Side-chain swaps in an antibody against a fucolectin-like protein

The target is a fucolectin-like protein from Elasmobranchii, or possibly one domain of it: MMKLAHVLVFAFLWGVFHLGNSHENLVAGVRATQSTTGRHFANANNAIDGNHDSLFHHSSCSLTFRQCNPWWRVDLERHFRIFVVRITNVRSQRNFLNGAEIRIGDSLENNGNNNTLCAKIVNIPSGATRDFFCANPRGVHGRFLNIILPICRNRLIICEVEAYGFHDPH

The starting binder is an antibody Fv: VH: QVQLVQSGAEVKKPGASVKVSCKAFGYTFTDHAMHWVRQAPGQGLEWVGWILLKGGKTNYAQKFQGRVTMTRDTSISTAYMELSRLRSDDTAVYYCARPLDRTDAFDIWGQGTMVTVSS VL: DIQMTQSPSSVSASVGDRVTIACRASESSSFDLNWYQQRPGKAPQLLIYAVDNLQSGVPSRFSGSGSGTDFTLTINSLQPEDFATYYCQQEGIRSWTFGGGTKLEIK

Co-folded model of the target and the binder:
Amino acid sequence: MMKLAHVLVFAFLWGVFHLGNSHENLVAGVRATQSTTGRHFANANNAIDGNHDSLFHHSSCSLTFRQCNPWWRVDLERHFRIFVVRITNVRSQRNFLNGAEIRIGDSLENNGNNNTLCAKIVNIPSGATRDFFCANPRGVHGRFLNIILPICRNRLIICEVEAYGFHDPH
Amino acid sequence: QVQLVQSGAEVKKPGASVKVSCKAFGYTFTDHAMHWVRQAPGQGLEWVGWILLKGGKTNYAQKFQGRVTMTRDTSISTAYMELSRLRSDDTAVYYCARPLDRTDAFDIWGQGTMVTVSS
Amino acid sequence: DIQMTQSPSSVSASVGDRVTIACRASESSSFDLNWYQQRPGKAPQLLIYAVDNLQSGVPSRFSGSGSGTDFTLTINSLQPEDFATYYCQQEGIRSWTFGGGTKLEIK
Repeated sequence: MMKLAHVLVFAFLWGVFHLGNSHENLVAGVRATQSTTGRHFANANNAIDGNHDSLFHHSSCSLTFRQCNPWWRVDLERHFRIFVVRITNVRSQRNFLNGAEIRIGDSLENNGNNNTLCAKIVNIPSGATRDFFCANPRGVHGRFLNIILPICRNRLIICEVEAYGFHDPH
Repeated sequence: QVQLVQSGAEVKKPGASVKVSCKAFGYTFTDHAMHWVRQAPGQGLEWVGWILLKGGKTNYAQKFQGRVTMTRDTSISTAYMELSRLRSDDTAVYYCARPLDRTDAFDIWGQGTMVTVSS
Repeated sequence: DIQMTQSPSSVSASVGDRVTIACRASESSSFDLNWYQQRPGKAPQLLIYAVDNLQSGVPSRFSGSGSGTDFTLTINSLQPEDFATYYCQQEGIRSWTFGGGTKLEIK
């Protein structure tokens, strides 16, 4: 998806990168939380530690309990305009991410799960990493990035989240 | 075939230690955790603890804290459970068990190792 | 730790019968519950994981259900090979607790 666009964006940014850095992962050095923690080695911060390992027993993934509407949230600590979110799925025969929503905004109402929809997650293969471009071509403004699975009787498992965009102090 | 093969039966005196081994075949050893479960004669199943085979992190049932040590040797795909200061009520079959890929339901079990503690 | 209470502790049944085994947790939590079968002298075998997911290779006459504190294993149309002991098991944050077991015997 958008392979040529990524190449062109990289070449263009070389000349203007001092205004912002679209290659800088916005979750680096920040903290995450989740609705519940299903194992003590599977806390929310595992999804932003820079480790794309997709094997659950390598302790590199987050995990909730089996519940309704499990969610994960990162506080970016500043306001950004986010264009793409990269997500690494766990290696498993079951699906824990299909139908999840990526939501970005400034509100913590309903734990941030009512913020603007960036994208819906569809069909990340077992252990794979996929890019999700926000539906708004101007990106989505926010400080909080949430992933919520709006179903019951499932777990949310995320092995890595990356976010890319520009600082947007409004 | 995927299997777990355990060391043979042991007879020990009270106060001694025992170390049970569990060798994995047919899969990548460090991809999974390893759990240990015991069963006293005529009794039910009792969880002892787990080890993450990649990093060596462990978690033990409170009953066994201070008496159990779980280790592994990744070069020979073998997990170990050592139980110290043995008592007669430690007499049991000890199983190693592999959890499924992301859930801790145990899909592969070793054949069991009988440990008998008698004076 | 969550305690798991199984009932009945034993049951006598005939081939072709429908059998239901109960497992109750001491408190409601958002945990998964698994079921195992153990034949005499053998290691346990996984039947059902995460309440209602049938393990590969397990006959469809086995099913699981439940929520909150109350969970059941159902065997429809009992077969001769089903006479064994059945255990439930909760998987938690720091502890994995088994029920006391239910022995299924030939009537």

The site is made of target loops. They present arginines (Arg39, Arg66, Arg91, Arg94, Arg153, Arg155), histidines (His40, His57, His58) and nonpolar residues such as Phe41, Phe56, Phe65, Phe96 and Ile157. Antibody residues carry H: for the heavy chain or L: for the light chain, while target residues have no prefix. Numbering is sequential along each chain. Every structure and effect described here comes from computer prediction rather than measurement.

1. The first mutant carries H:R102V in CDR-H3. The original arginine lies against Phe96 and Ile157, close to Arg94 and Arg155. The modelled interaction gets stronger, and this becomes the best design so far. Valine keeps both nonpolar contacts and adds Phe56 and Val90, while H:Asp101 and H:Thr103 gain hydrogen bonds to Ser92 and Arg94, respectively. The swap probably relieves repulsion between positive charges while fitting a compact side chain into a hydrophobic patch.

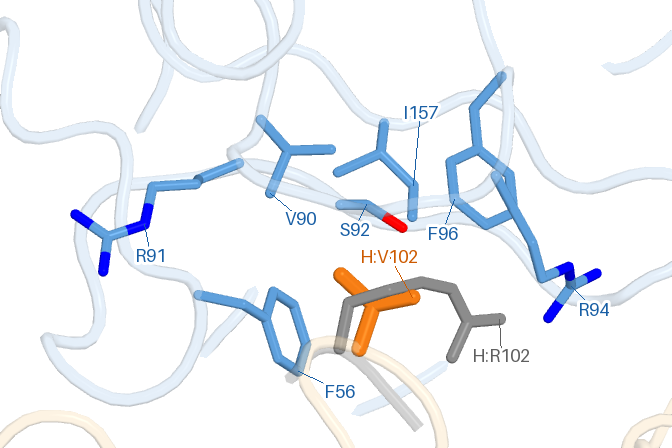
H:R102V among Phe56, Val90, Arg94, Phe96 and Ile157, with the old side chain gray, the new one orange and target residues blue. The close-ups each come from a single predicted structure, whose polar contacts are dashed; the discussion ignores those that don't recur across predictions.

2. This mutant combines H:L52S, H:L100H and H:V102E. H:Leu52 rests on Phe41 and His57, H:Leu100 grazes His57, and H:Val102 occupies the hydrophobic patch. The predicted effect is negative, so the swaps are dropped. H:Glu102 forms a salt bridge with Arg94 and a hydrogen bond to Ser92, but H:Asp101 loses Ser92 and H:Ser52 no longer reaches Phe41. Lost packing and a charge among nonpolar residues may both contribute.

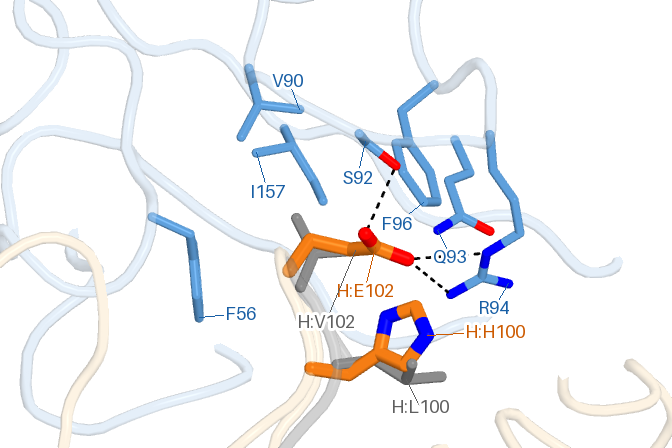
H:V102E and H:L100H with Phe56, Ser92, Gln93, Arg94 and Phe96.

3. H:H32Y replaces a CDR-H1 histidine that only brushes His57. The swap is predicted to be neutral and is not kept. Tyrosine makes equally little contact, suggesting that this side chain is peripheral. Neighboring H:Ala33 loses its backbone hydrogen bond to His57 at no evident cost.

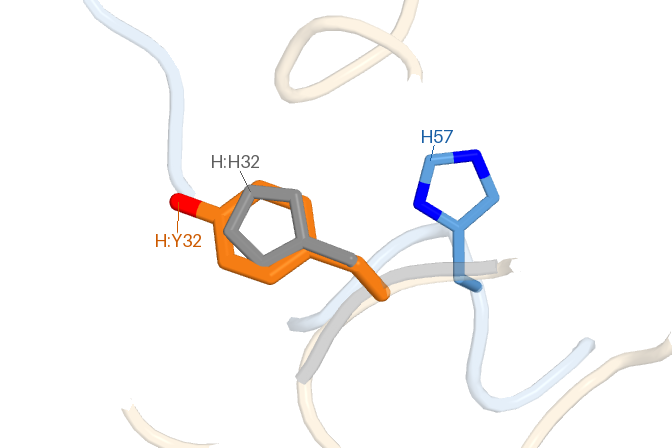
H:H32Y beside His57.

4. In CDR-L3, L:I93P changes an isoleucine that touches Arg39 and Phe65. Predicted binding is about the same, and isoleucine stays. Proline retains only the Phe65 contact, so packing against Arg39 from this position appears dispensable.

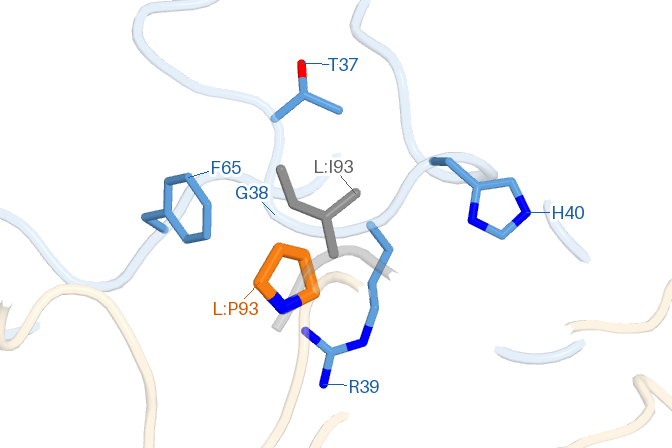
L:I93P with Arg39, His40 and Phe65.

5. Next come L:D32P, L:Y49P and L:E91D. L:Asp32 forms salt bridges with Arg66 and Arg155, framework residue L:Tyr49 lightly touches Arg94, and L:Glu91 pairs with Arg39. The mutant is predicted to impair binding severely and is discarded. L:Asp91 still pairs with Arg39, but L:Pro32 loses both bridges, L:Pro49 makes no lasting contact, and two backbone hydrogen bonds to Arg66 disappear. Losing the acid is a plausible cause, though either proline could also distort the backbone.

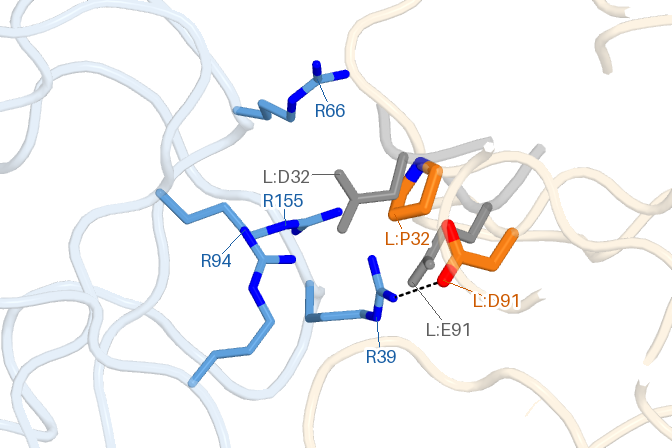
L:D32P and L:E91D with Arg39, Arg66, Arg94 and Arg155.

6. The swaps here are H:K54R, H:L100Y and H:D101I. H:Lys54 lies against His58, H:Leu100 skims His57, and H:Asp101 hydrogen-bonds to Ser92 and the Gln93 backbone. The modelled interaction gets much weaker, and none is retained. H:Arg54 adds a hydrogen bond to His58, but H:Ile101 cannot reproduce the aspartate's side-chain bonds. H:Val102 also loses Phe56, and H:Thr103 its bond to Arg94, hinting that the aspartate helps position CDR-H3.

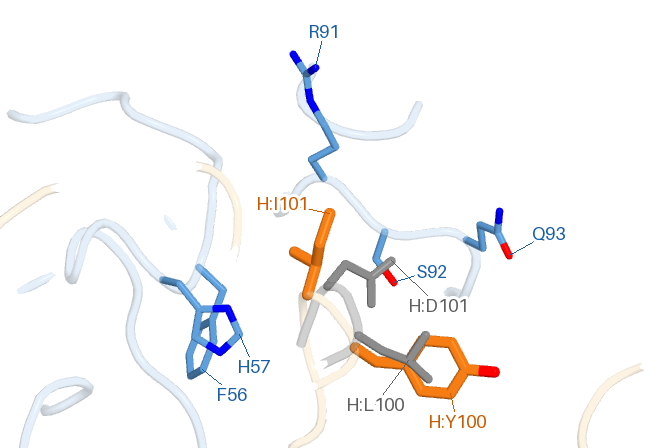
H:D101I and H:L100Y with Phe56, His57, Ser92 and Gln93.

7. L:S30Y alters a CDR-L1 serine that touches Phe65 and shares a backbone hydrogen bond with Arg66. The predicted effect is neutral, leaving the first mutant as the best design so far. Tyrosine preserves both contacts, but L:Phe31 loses its packing against Phe65, so one ring may simply be standing in for another.

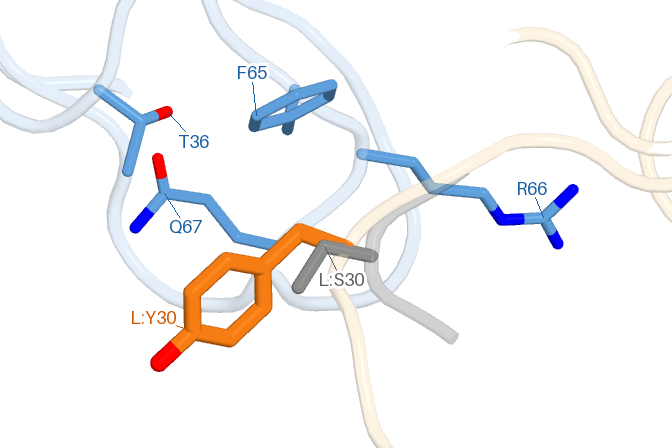
L:S30Y with Thr36, Phe65, Arg66 and Gln67.

8. This mutant joins L:S30Y with H:H32F and L:R94Y. Beforehand, L:Ser30 contacts Phe65 and Arg66, H:His32 scarcely meets His57, and L:Arg94 rests on His40. The modelled interaction is essentially unchanged, and the set is left behind. L:Tyr30 reaches Gln67 but gives up the Arg66 backbone bond, while the other two rings repeat their predecessors' contacts. Hydrogen bonds lost elsewhere may offset any extra packing.

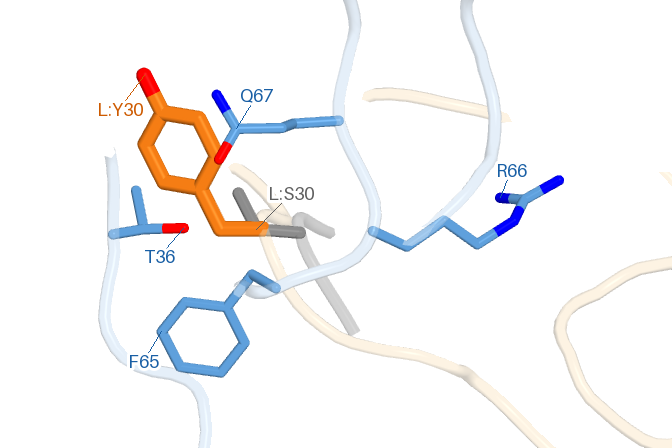
L:S30Y in mutant 8, near Thr36, Phe65, Arg66 and Gln67.

9. Now L:S30Y accompanies H:K54Y and H:T103D. The serine contacts Phe65 and Arg66, H:Lys54 touches His58, and H:Thr103 hydrogen-bonds to Arg94. The combination is predicted to be beneficial and becomes the best design so far. H:Asp103 forms salt bridges with Arg66, Arg94 and Arg155, and H:Asp101 also pairs with Arg94. H:Tyr54 stays on His58, while L:Tyr30 spreads over Thr36, Phe65 and Gln67. An acid amid clustered arginines is the likeliest explanation, since L:S30Y alone changes little, but this mutant does not separate the contributions.

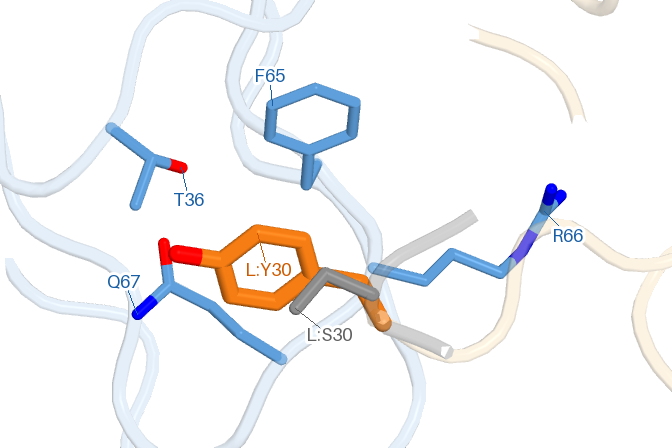
L:S30Y in mutant 9, alongside Thr36, Phe65, Arg66 and Gln67.

10. H:L52V, H:Y54P and L:F31P are tried together. H:Leu52 contacts Phe41 and His57, H:Tyr54 touches His58, and L:Phe31 lies against Arg66 and Arg153, with a backbone hydrogen bond to Arg66. The predicted effect is strongly negative, and the mutant is set aside. H:Val52 falls short of Phe41, H:Pro54 still meets His58, and L:Pro31 trades its arginine contacts for Phe65. H:Asp103 also loses its bridge to Arg66. Reduced packing and proline's backbone constraints are both plausible causes.

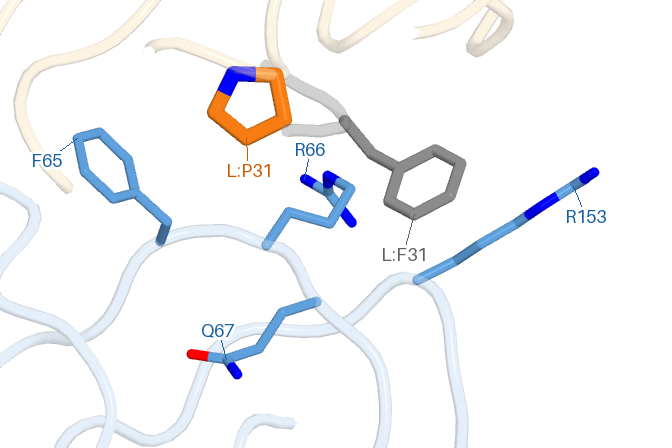
L:F31P with Phe65, Arg66, Gln67 and Arg153.

11. This mutant carries H:A33Q, H:Y54T, L:Y49Q and L:G92D. H:Ala33 holds His57 through packing and a backbone hydrogen bond, H:Tyr54 and L:Tyr49 lean on His58 and Arg94 respectively, and L:Gly92 grazes Gly38, Arg39 and Phe65. The set is predicted to be deleterious and is not adopted. H:Gln33 reaches Phe41 but loses the backbone bond, H:Thr54 and L:Gln49 exchange packing for hydrogen bonds, and L:Asp92 finds no salt bridge. The new polar groups may not repay the cost of shedding water.

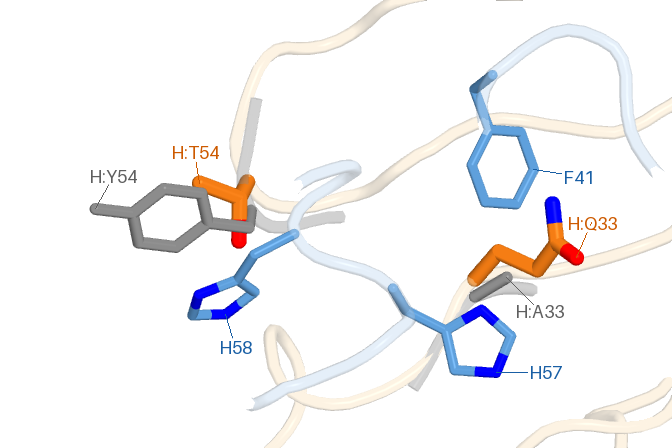
H:A33Q and H:Y54T with Phe41, His57 and His58.

12. The light chain receives L:F31Y, L:D32E, L:R94Y and L:W96D. L:Phe31 contacts Arg66 and Arg153, L:Asp32 bridges Arg66 and Arg155, L:Arg94 touches His40, and L:Trp96 lies against Arg39. Together the swaps are predicted to improve binding, and all are carried forward. L:Glu32 keeps both bridges and reaches Phe65, the tyrosines preserve the earlier packing, and L:Ile93 gains a backbone bond to His40. L:Tyr31 lacks the backbone bond to Arg66, and L:Asp96 has no stable partner. A more negative binder probably suits this basic surface, although no single swap can be credited.

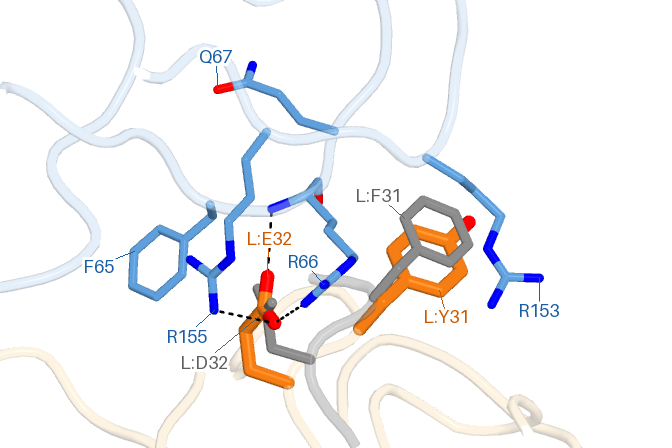
L:D32E and L:F31Y with Phe65, Arg66, Arg153 and Arg155.

13. H:D103T, L:Y30S, L:Y31F and L:E32D restore starting residues. Both outgoing acids bridge Arg66 and Arg155, with H:Asp103 also reaching Arg94, while the tyrosines cover Thr36, Phe65, Arg66, Gln67 and Arg153. The modelled interaction becomes far weaker, so the best design so far stands. L:Ser30 and L:Phe31 lose steady contact, H:Thr103 only brushes Arg94, and L:Asp32 keeps just the Arg155 bridge. These residues make more contact in the starting design, which suggests that their value depends on the surrounding sequence.

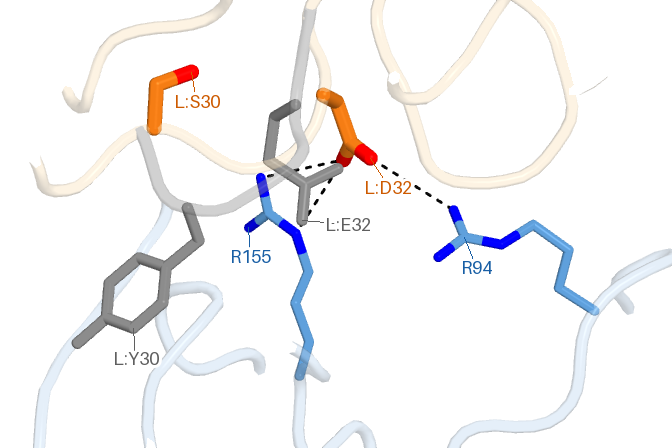
L:E32D and L:Y30S with Arg94 and Arg155, the previous binder superimposed on the new pose.

14. H:D103P alone replaces the aspartate that bridges Arg66, Arg94 and Arg155. The swap is predicted to impair binding, and aspartate stays. Proline makes only glancing contact with Arg94 and Arg155, and H:Asp101 loses its salt bridge too, although L:Asp96 gains one with Arg39. This supports a role for the charge at H:103, with the caveat that proline also restricts the backbone.

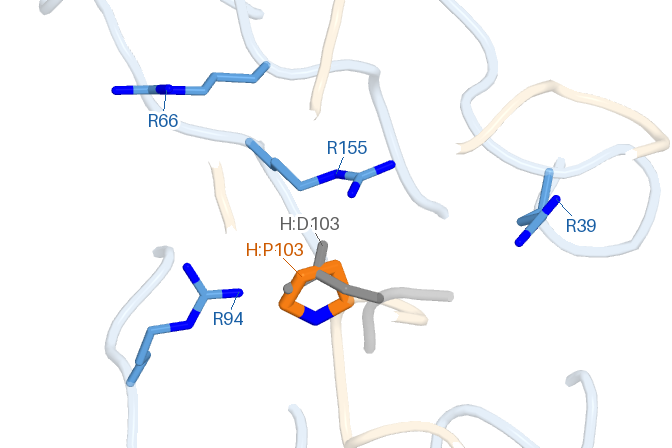
H:D103P with Arg39, Arg66, Arg94 and Arg155.

The best design overall is mutant 12, which is predicted to bind far more strongly than the start and has a confidently modelled interface. It carries H:K54Y, H:R102V, H:T103D, L:S30Y, L:F31Y, L:D32E, L:R94Y and L:W96D.

Its sequence is: VH: QVQLVQSGAEVKKPGASVKVSCKAFGYTFTDHAMHWVRQAPGQGLEWVGWILLYGGKTNYAQKFQGRVTMTRDTSISTAYMELSRLRSDDTAVYYCARPLDVDDAFDIWGQGTMVTVSS VL: DIQMTQSPSSVSASVGDRVTIACRASESSYYELNWYQQRPGKAPQLLIYAVDNLQSGVPSRFSGSGSGTDFTLTINSLQPEDFATYYCQQEGIYSDTFGGGTKLEIK

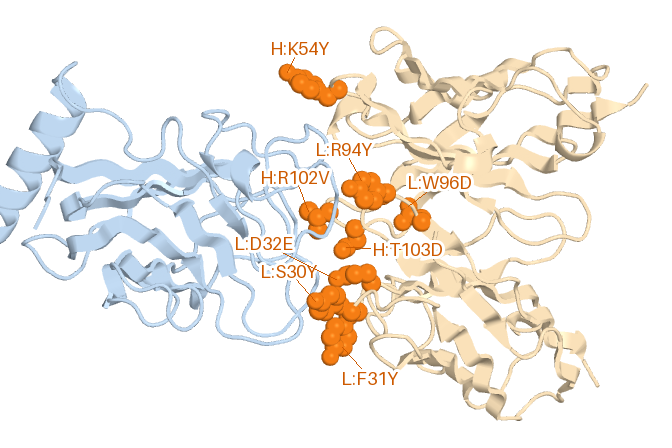
The final complex, with the target pale blue, the binder pale orange and side chains that differ from the start as orange spheres.

Against this target, the predictions favor acids placed within reach of the arginines: aspartate at H:103 for Arg66, Arg94 and Arg155, aspartate at H:101 for Ser92 and Arg94, and an acid at L:32 for Arg66 and Arg155. H:Asp104 and L:Glu91 pair with Arg39, though no mutant removes their charge. The patch around Phe96 and Ile157 is best served by a compact nonpolar residue, valine, at H:102.

With less certainty, because the evidence comes from combined swaps, the predictions favor leucine at H:52 against Phe41, tyrosine at H:54 against His58, and aromatic rings at L:30 and L:31 over Phe65 and Arg66. They show no gain from larger rings at H:32. They argue against positive charge at H:102, against removing paired acids, and against proline in place of residues that hold the arginine cluster, although proline is tolerated at L:93.